# Designing a nanobody against a DUF7455 domain-containing protein

An aspartate sits between two nearby arginines in a loop of the target, a DUF7455 domain-containing protein. Beside this charged loop, strands and a helix present a leucine-rich surface.

Target sequence: MTTAVADRTLTAADRCDRCGAQAYVRVVLETSGGELLFCGHHARAVEATLRPQTSEWHDETSRLHEKAAVPAE

Starting nanobody: QVQLVESGGGLVQAGGSLRLSCTASGYGIIPLWMAWYRQAPGKERELVAAITLIGRISYADSVKGRFTISRDNTKNTVSLQMDSLKPEDTAVYYCNALVEDLVLGILEHFWGQGTQVTVSS

Predicted starting complex, target first:
């Protein structure tokens, strides 16, 4: 059941597994079912090589263009 | 060239403990994901435990509370402490890493050769 929006929405507590900055992309590895989280920068850097190895690529980077850039972050 | 070197498997009585170790070696690499998988005869390979570069951990439900994964980022070593072992934990355990190559800027999965863990009843 996919009714829990919070399960799909990344927050400031979700950190990039490469650098520790706020994550905006969640991926699930195809072979393992394992989860990785990336900031916008590192998601773009790895997408070409990693995305073909994923079963889920959940991209919330559009939130960088919204009021998410307000000081509350 | 990345190489995963596993150690620590063996034969142990039910209720006993083993510690597996795996080191990712190579120049200019960052293992973003390190994990242990296992495969018993006649079964599909399954994830046991995983840990990311920043220390985010996940476990299979069947091992929670009994197994502890950790990593040493200065050595690129992942370890799996396996306590309260049961006969159903018997399997070949494989180290897996998703490694960033800093020179080429690519991500690639590598697998160890596997180490046998046998738990006798």
């Amino acid at each position: 059941m996919t009714t829990a929006v919070a399960d799909r929405t990344l927050t400031a507590a979700d950190r990039c597994d490469r650098c520790g900055a706020q994550a905006y992309v969640r991926v699930v590895l195809e072979t393992s079912g394992g989860e990785l989280l990336f900031c916008g920068h590192h998601a773009r850097a790895v997408e070409a090589t990693l995305r073909p190895q994923t079963s889920e690529w959940h991209d919330e980077t559009s939130r960088l263009h919204e009021k998410a850039a307000v000081p509350a972050e | 060239q990345v190489q995963l070197v596993e150690s620590g498997g063996g034969l142990v009585q039910a209720g006993g403990s083993l510690r597996l170790s795996c080191t990712a070696s190579g120049y200019g690499i960052i293992p973003l994901w390190m994990a242990w998988y296992r495969q018993a005869p006649g079964k599909e390979r399954e994830l046991v435990a995983a840990i990311t570069l920043i220390g985010r951990i996940s476990y299979a439900d069947s091992v929670k509370g009994r197994f502890t994964i950790s990593r040493d980022n200065t050595k690129n070593t992942v370890s799996l402490q396996m306590d309260s072992l049961k006969p159903e934990d018997t399997a070949v355990y494989y180290c897996n890493a998703l490694v960033e190559d800093l020179v080429l800027g690519i991500l690639e999965h590598f697998w160890g050769q596997g180490t046998q863990v046998t738990v006798s009843s």

All structures and outcomes here are computed, not measured. Numbering is sequential along each chain and follows no antibody scheme.

Initially, binder Thr52, Ile54 and Arg56 in the CDR2 loop meet that aspartate, target Asp17. Binder Trp33 in CDR1 lies on the strands, while Leu98 and Leu107 in CDR3 touch the helix. Each variant is made from, and compared with, the parent sequence, meaning the best design so far.

## 1. Ile54Tyr/Arg56Ser

Does Ile54Tyr/Arg56Ser give better affinity than the parent sequence has?

Result: No, predicted affinity is poorer. In the parent, binder Ile54 touches target Arg15 and Asp17, while binder Arg56 forms salt bridges with target Asp17 and Glu35. The variant cannot be placed reliably. Losing the positive charge is a plausible cause, though neither replacement is isolated.

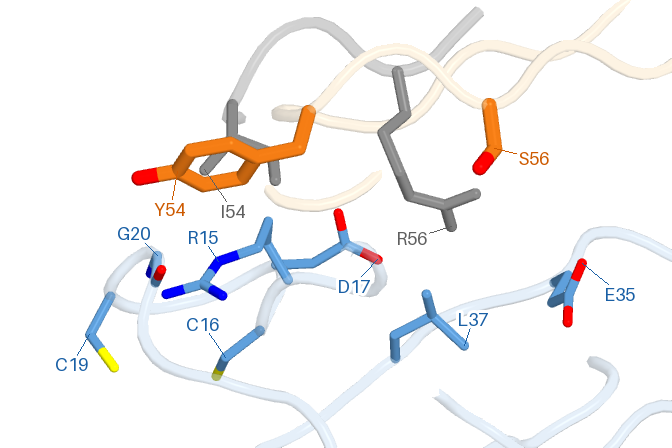
Ile54Tyr/Arg56Ser near target Arg15, Asp17 and Glu35, with old side chains gray, new ones orange and target residues blue. The close-ups each come from a single predicted structure, whose polar contacts are dashed; some don't hold up in repeat predictions, and the text doesn't count them.

## 2. Thr52His

Does binding rise after Thr52His?

Result: No, predicted binding falls. Binder Thr52 rests against target Asp17 and hydrogen-bonds to it. Histidine yields no dependable complex, perhaps because its ring cannot reproduce the small hydroxyl group's geometry.

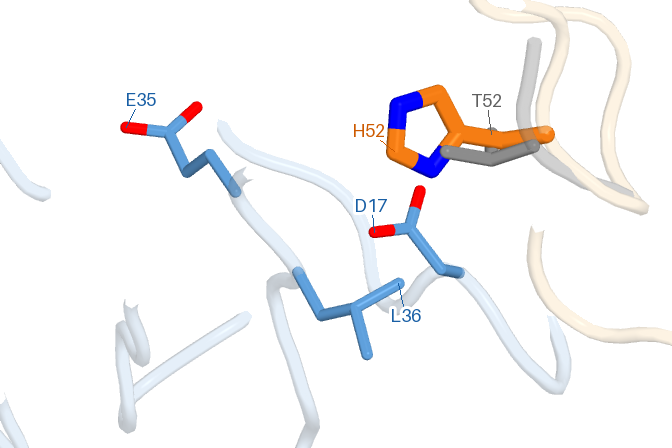
Thr52His beside target Asp17, Glu35 and Leu36.

## 3. Glu100Thr

What effect does Glu100Thr have on binding?

Result: Neutral, with modelled binding about unchanged. Binder Glu100 forms a salt bridge with target Arg18, whereas threonine makes no lasting contact. That bridge appears to contribute little here. The parent sequence stays.

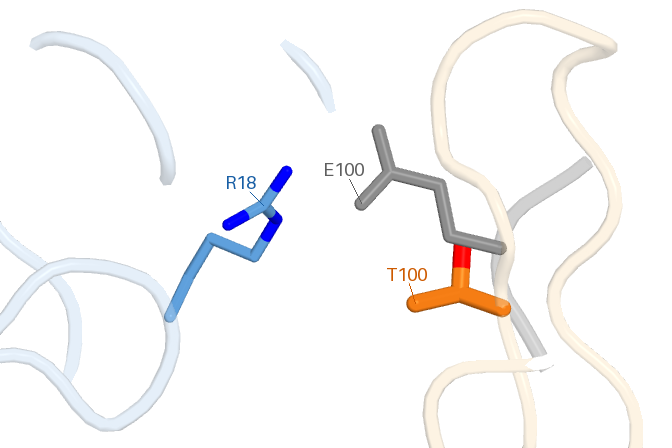
Glu100Thr beside target Arg18.

## 4. Trp33Arg/Ile54Tyr

Compared with the parent sequence, has Trp33Arg/Ile54Tyr improved binding?

Result: No, predicted binding is on a par. Binder Trp33 covers target Leu29, Gly34 and Leu36, of which arginine keeps only Leu36. Binder position 54 shifts from target Arg15 and Asp17 to Arg18 and Cys19. The pair is not kept, but its tolerance points toward Arg56Ser as the liability in variant 1.

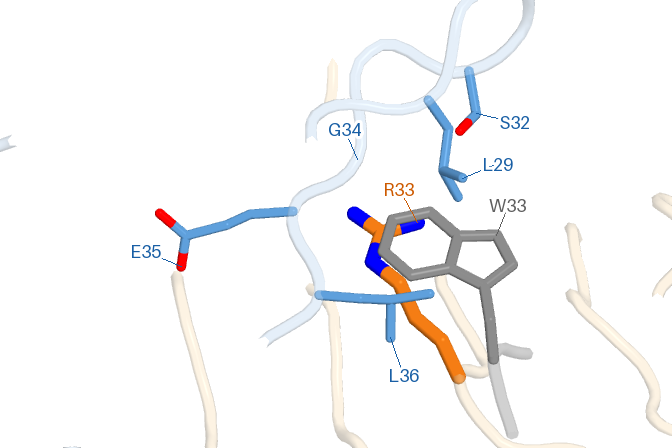
Trp33Arg near target Leu29, Gly34 and Leu36.

## 5. Leu107Phe/His109Asp

Does Leu107Phe/His109Asp give the binder better affinity?

Result: Yes, far better predicted affinity. Binder Phe107 retains leucine's contacts with target Val46 and Leu50 and its backbone hydrogen bond to Gln53, and also reaches Thr49. Binder position 109 leaves target Leu29 and merely grazes Thr31, whose backbone gains a hydrogen bond from binder Arg45. Broader coverage of the helix may help, but either replacement could be responsible. This becomes the parent sequence.

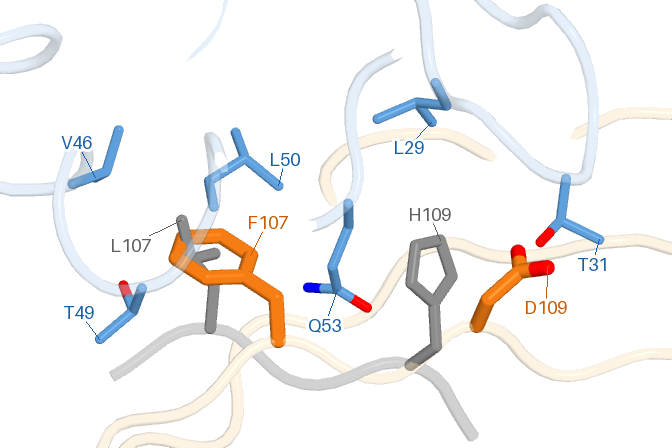
Leu107Phe/His109Asp near target Leu29, Thr31, Val46, Thr49 and Leu50.

## 6. Trp33Tyr/Phe107Leu

Does binding rise with Trp33Tyr/Phe107Leu?

Result: No, it is predicted to fall. Binder position 107 loses target Thr49 and the bond to Gln53, although binder Ile106 picks up Thr49. Binder position 33 trades target Glu35 for Leu36. The cost could lie at the helix, the strands or both.

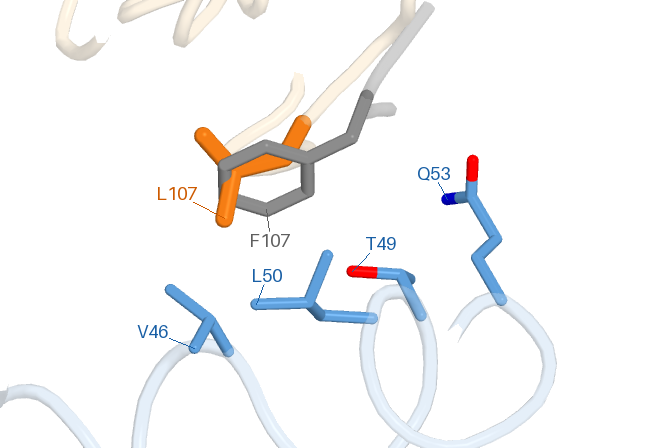
Phe107Leu beside target Val46, Thr49, Leu50 and Gln53.

## 7. Leu98Pro/Phe107Tyr

How does Leu98Pro/Phe107Tyr affect binding?

Result: Very unfavourably, as predicted binding suffers greatly. In the parent, binder Leu98 touches target Leu29 and binder Phe107 covers the helix. No reliable arrangement emerges for the variant. Proline may distort CDR3, or tyrosine's hydroxyl may suit the nonpolar surface poorly.

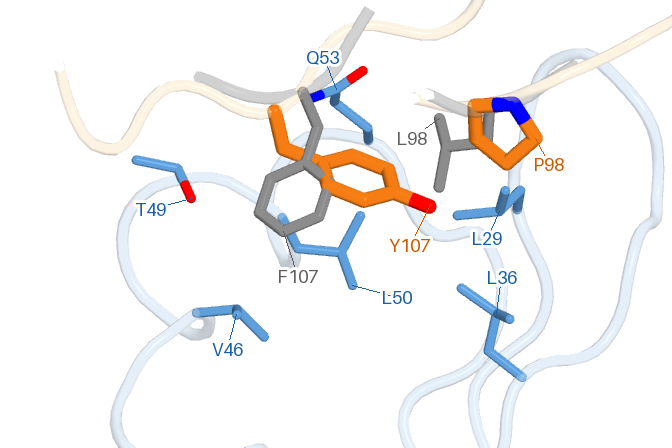
Leu98Pro/Phe107Tyr near target Leu29, Leu36, Val46 and Leu50.

## 8. Trp33His/Thr52Tyr/Glu100Asp

Has Trp33His/Thr52Tyr/Glu100Asp improved on the parent sequence?

Result: No, computed binding has declined sharply. Binder Tyr52 spreads over target Asp17, Glu35 and Leu36, hydrogen-bonding to the Glu35 backbone instead of Asp17. Binder Arg56 loses its bond to that backbone, and binder Phe107 its bond to target Gln53. Binder His33 only brushes target Leu36, while binder Asp100 preserves the bridge to target Arg18. The new contacts apparently fail to repay the lost ones.

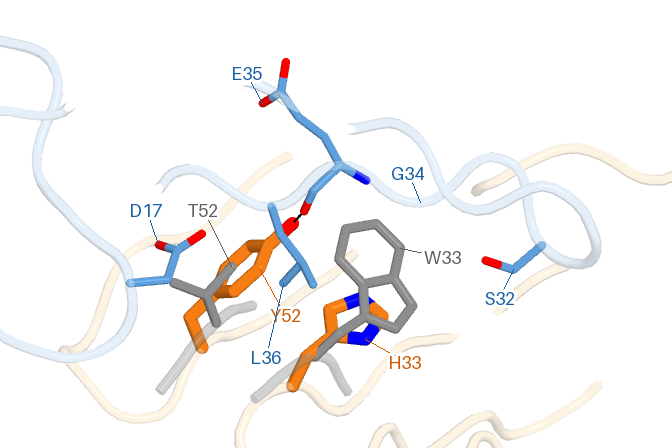
Trp33His/Thr52Tyr near target Asp17, Glu35 and Leu36.

## 9. Thr52Asn

Does Thr52Asn give better affinity than the parent sequence has?

Result: No, expected affinity is far poorer. Asparagine can donate hydrogen bonds, as binder Thr52 does to target Asp17, yet the variant finds no convincing fit. This suggests that shape matters here as well as polarity.

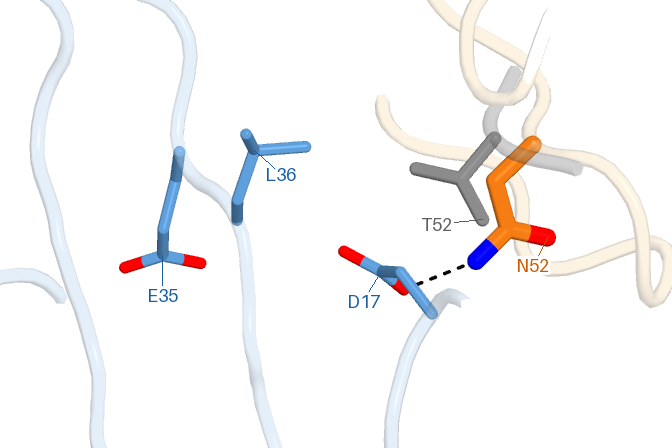
Thr52Asn beside target Asp17, Glu35 and Leu36.

## 10. Leu98Phe

Does binding rise after Leu98Phe?

Result: Yes, predicted binding rises. In this parent, binder Leu98 touches only target Leu29, whereas phenylalanine reaches Leu29, Leu36 and Leu50. Binder Leu32 also moves from target Phe38 to Leu36. The larger ring probably fills nonpolar space between strands and helix. Phe98 joins the parent sequence.

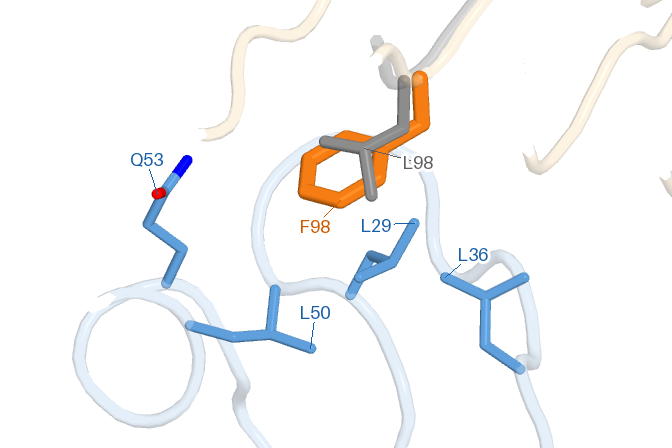
Leu98Phe among target Leu29, Leu36 and Leu50.

## 11. Arg56Lys/Phe107Ile

What is the effect of Arg56Lys/Phe107Ile?

Result: Unfavourable, with a large loss of modelled binding. Binder Lys56 keeps the bridge to target Asp17 but loses arginine's contacts with Glu35 and Leu37. Binder Ile107 gives up packing against target Val46 and Thr49, though its backbone bonds to Thr49 and Gln53. Charge alone seems unable to replace arginine's broad guanidinium group, but both replacements may contribute.

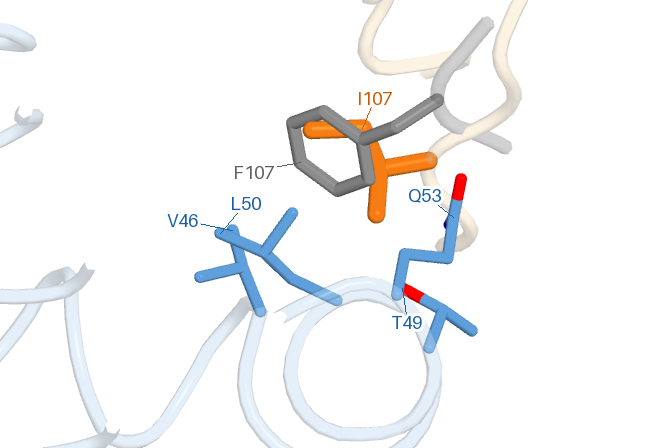
Phe107Ile beside target Val46, Thr49, Leu50 and Gln53.

## 12. Arg56Trp/Phe107Met

Relative to the parent sequence, has Arg56Trp/Phe107Met improved binding?

Result: No, predicted binding has declined steeply. The complex is too uncertain to assign contacts. Tryptophan cannot supply binder Arg56's salt bridges, and flexible methionine may cover the target helix less well than Phe107.

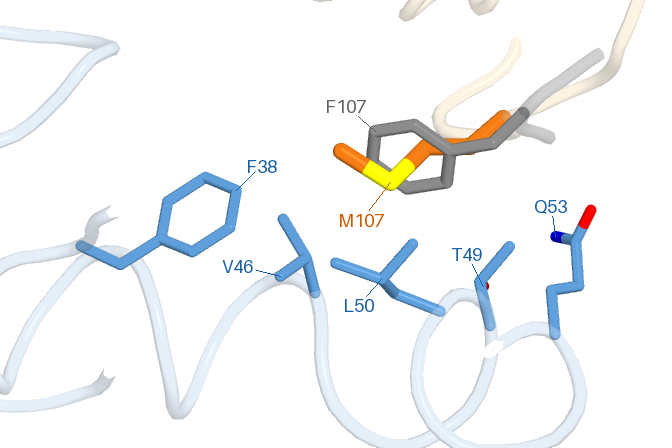
Phe107Met near target Phe38, Val46, Thr49 and Leu50.

## 13. Asn96Gln/Phe107Ile

Does Asn96Gln/Phe107Ile give better affinity?

Result: No, far poorer computed affinity. Binder position 96 loses its faint contact with target Ser32. Binder Ile107 holds target Val46 and Leu50 but releases Thr49 and Gln53. Binder Phe98 and Arg45 also lose target Leu50 and Thr31, respectively. Together with variant 11, this suggests that isoleucine, branched close to the backbone, fits poorly here.

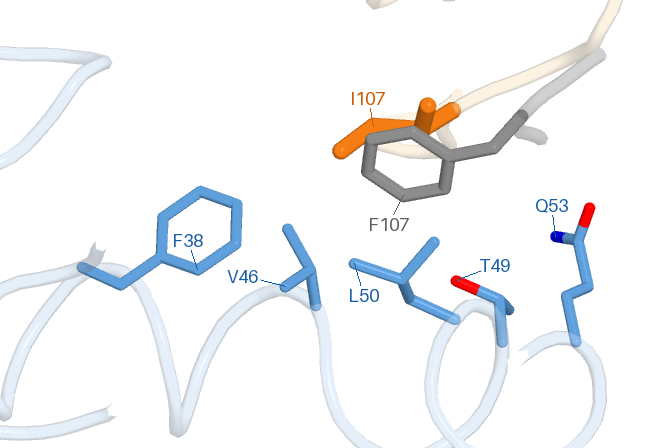
Phe107Ile near target Phe38, Val46, Thr49, Leu50 and Gln53.

## 14. Trp33Arg/Ile106Thr/Phe107Leu

Does binding rise after Trp33Arg/Ile106Thr/Phe107Leu?

Result: Yes, it is predicted to rise. Binder Arg33 keeps target Gly34 but loses Glu35, and binder position 106 has no stable contact before or after. Binder Leu107 loses target Leu50 but, unlike in variant 6, retains Thr49 and the Gln53 bond alongside Val46. These contacts do not explain the gain. All three replacements enter the parent sequence.

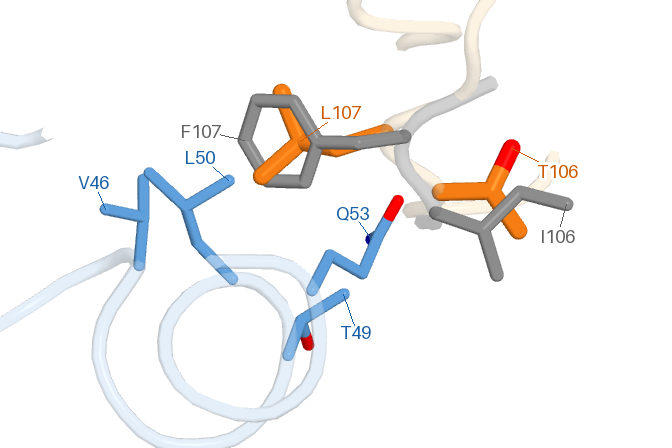
Ile106Thr/Phe107Leu near target Val46, Thr49, Leu50 and Gln53.

## 15. Leu53Gln/Arg56Ile/Glu100Tyr

How does Leu53Gln/Arg56Ile/Glu100Tyr affect binding?

Result: Unfavourably, as predicted binding suffers badly. In the parent, binder Leu53 and Glu100 engage target Arg18, and binder Arg56 pairs with target Asp17 and Glu35. The variant has no trustworthy placement, plausibly because it removes the binder's complementary charges.

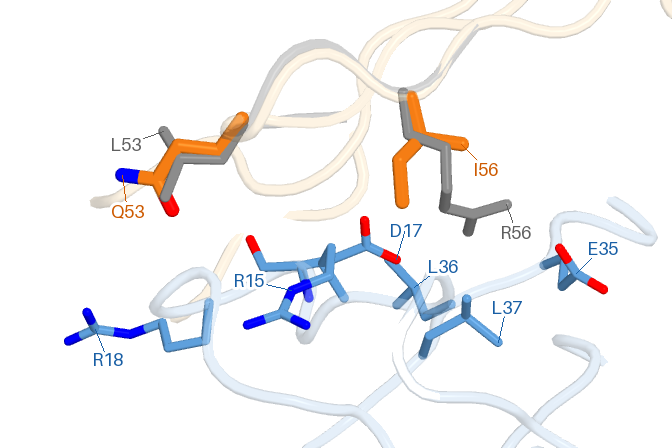
Leu53Gln/Arg56Ile, with the variant laid onto the parent's pose, near target Asp17, Arg18 and Glu35.

## 16. Arg56Val

Has Arg56Val improved binding over the parent sequence?

Result: No, modelled binding has dropped greatly. Binder Arg56 bridges target Asp17 and Glu35, bonds to the Glu35 backbone and leans on Leu37. Short, uncharged valine sustains none of these contacts. This single replacement isolates the arginine's importance.

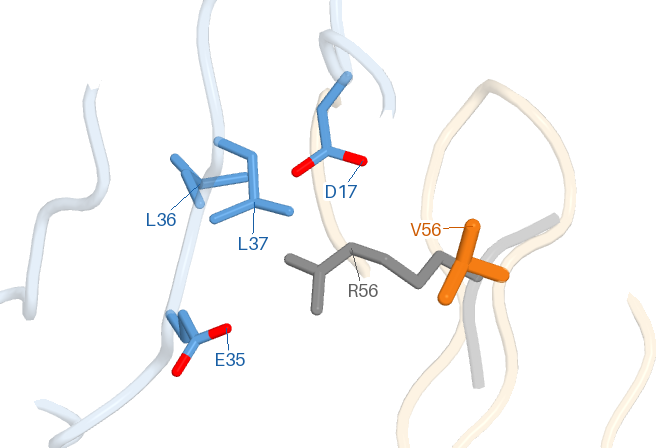
Arg56Val beside target Asp17, Glu35 and Leu37.

## 17. Arg33Tyr/Ser58Asn

Does Arg33Tyr/Ser58Asn give the binder better affinity?

Result: No, predicted affinity is poorer. Binder Tyr33 keeps target Gly34 and adds Leu36. Binder Asn58 skims target Glu35, where serine had no persistent contact. The added contacts leave the decline unexplained.

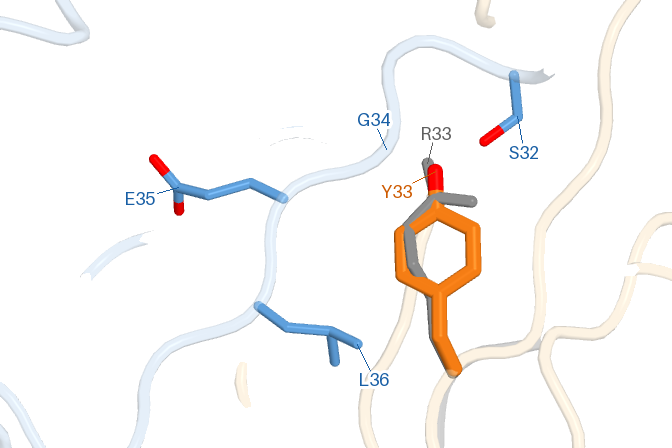
Arg33Tyr near target Gly34, Glu35 and Leu36.

## 18. Thr52Val/Phe98Arg

Does binding rise with Thr52Val/Phe98Arg?

Result: No, predicted binding falls sharply, and no credible complex emerges. Valine lacks the hydroxyl that binder Thr52 offers target Asp17. Arginine puts a charge where binder Phe98 meets target Leu29, Leu36 and Leu50. Either mismatch could account for the loss.

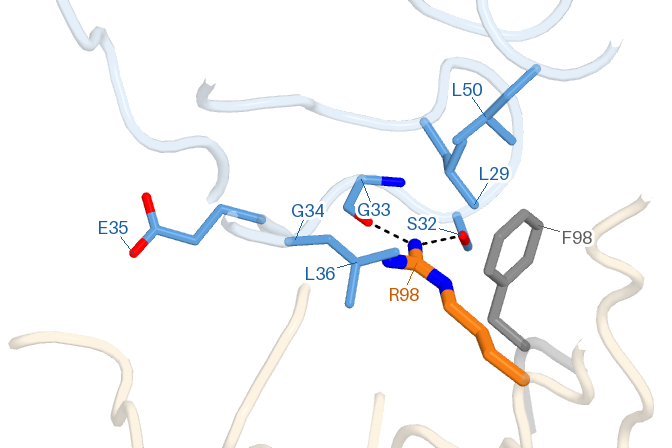
Phe98Arg near target Leu29, Leu36 and Leu50.

## What this target wants from a binder

The best design is variant 14, predicted to bind far better than the start. It carries Trp33Arg/Leu98Phe/Ile106Thr/His109Asp, with position 107 back at leucine.

Final sequence: QVQLVESGGGLVQAGGSLRLSCTASGYGIIPLRMAWYRQAPGKERELVAAITLIGRISYADSVKGRFTISRDNTKNTVSLQMDSLKPEDTAVYYCNAFVEDLVLGTLEDFWGQGTQVTVSS

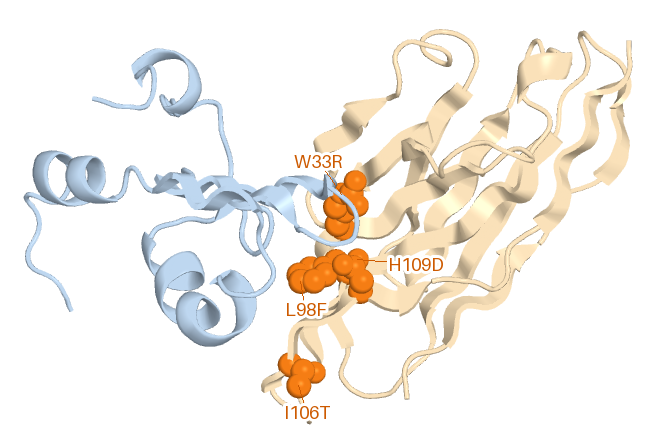
The final complex, with the target pale blue, the binder pale orange and side chains that differ from the start as orange spheres.

At target Asp17 and Glu35, the predictions favour precise polar partners: binder Thr52 for a compact hydrogen bond to the aspartate, and binder Arg56 to span both acids. Every variant that replaces either fares worse, even those with chemically similar side chains.

At target Leu29, Leu36 and Leu50, they favour a large nonpolar ring, binder Phe98. Along the helix, they favour phenylalanine or, in the right combination, leucine at binder position 107, touching target Val46 and Thr49 while keeping the backbone bond to Gln53.

Binder Glu100 looks dispensable in the starting design, and the individual contributions of binder Arg33, Thr106 and Asp109 remain unresolved. On evidence from combined replacements only, the predictions also favour avoiding tyrosine at binder position 33, proline or arginine at 98, and isoleucine, methionine or tyrosine at 107.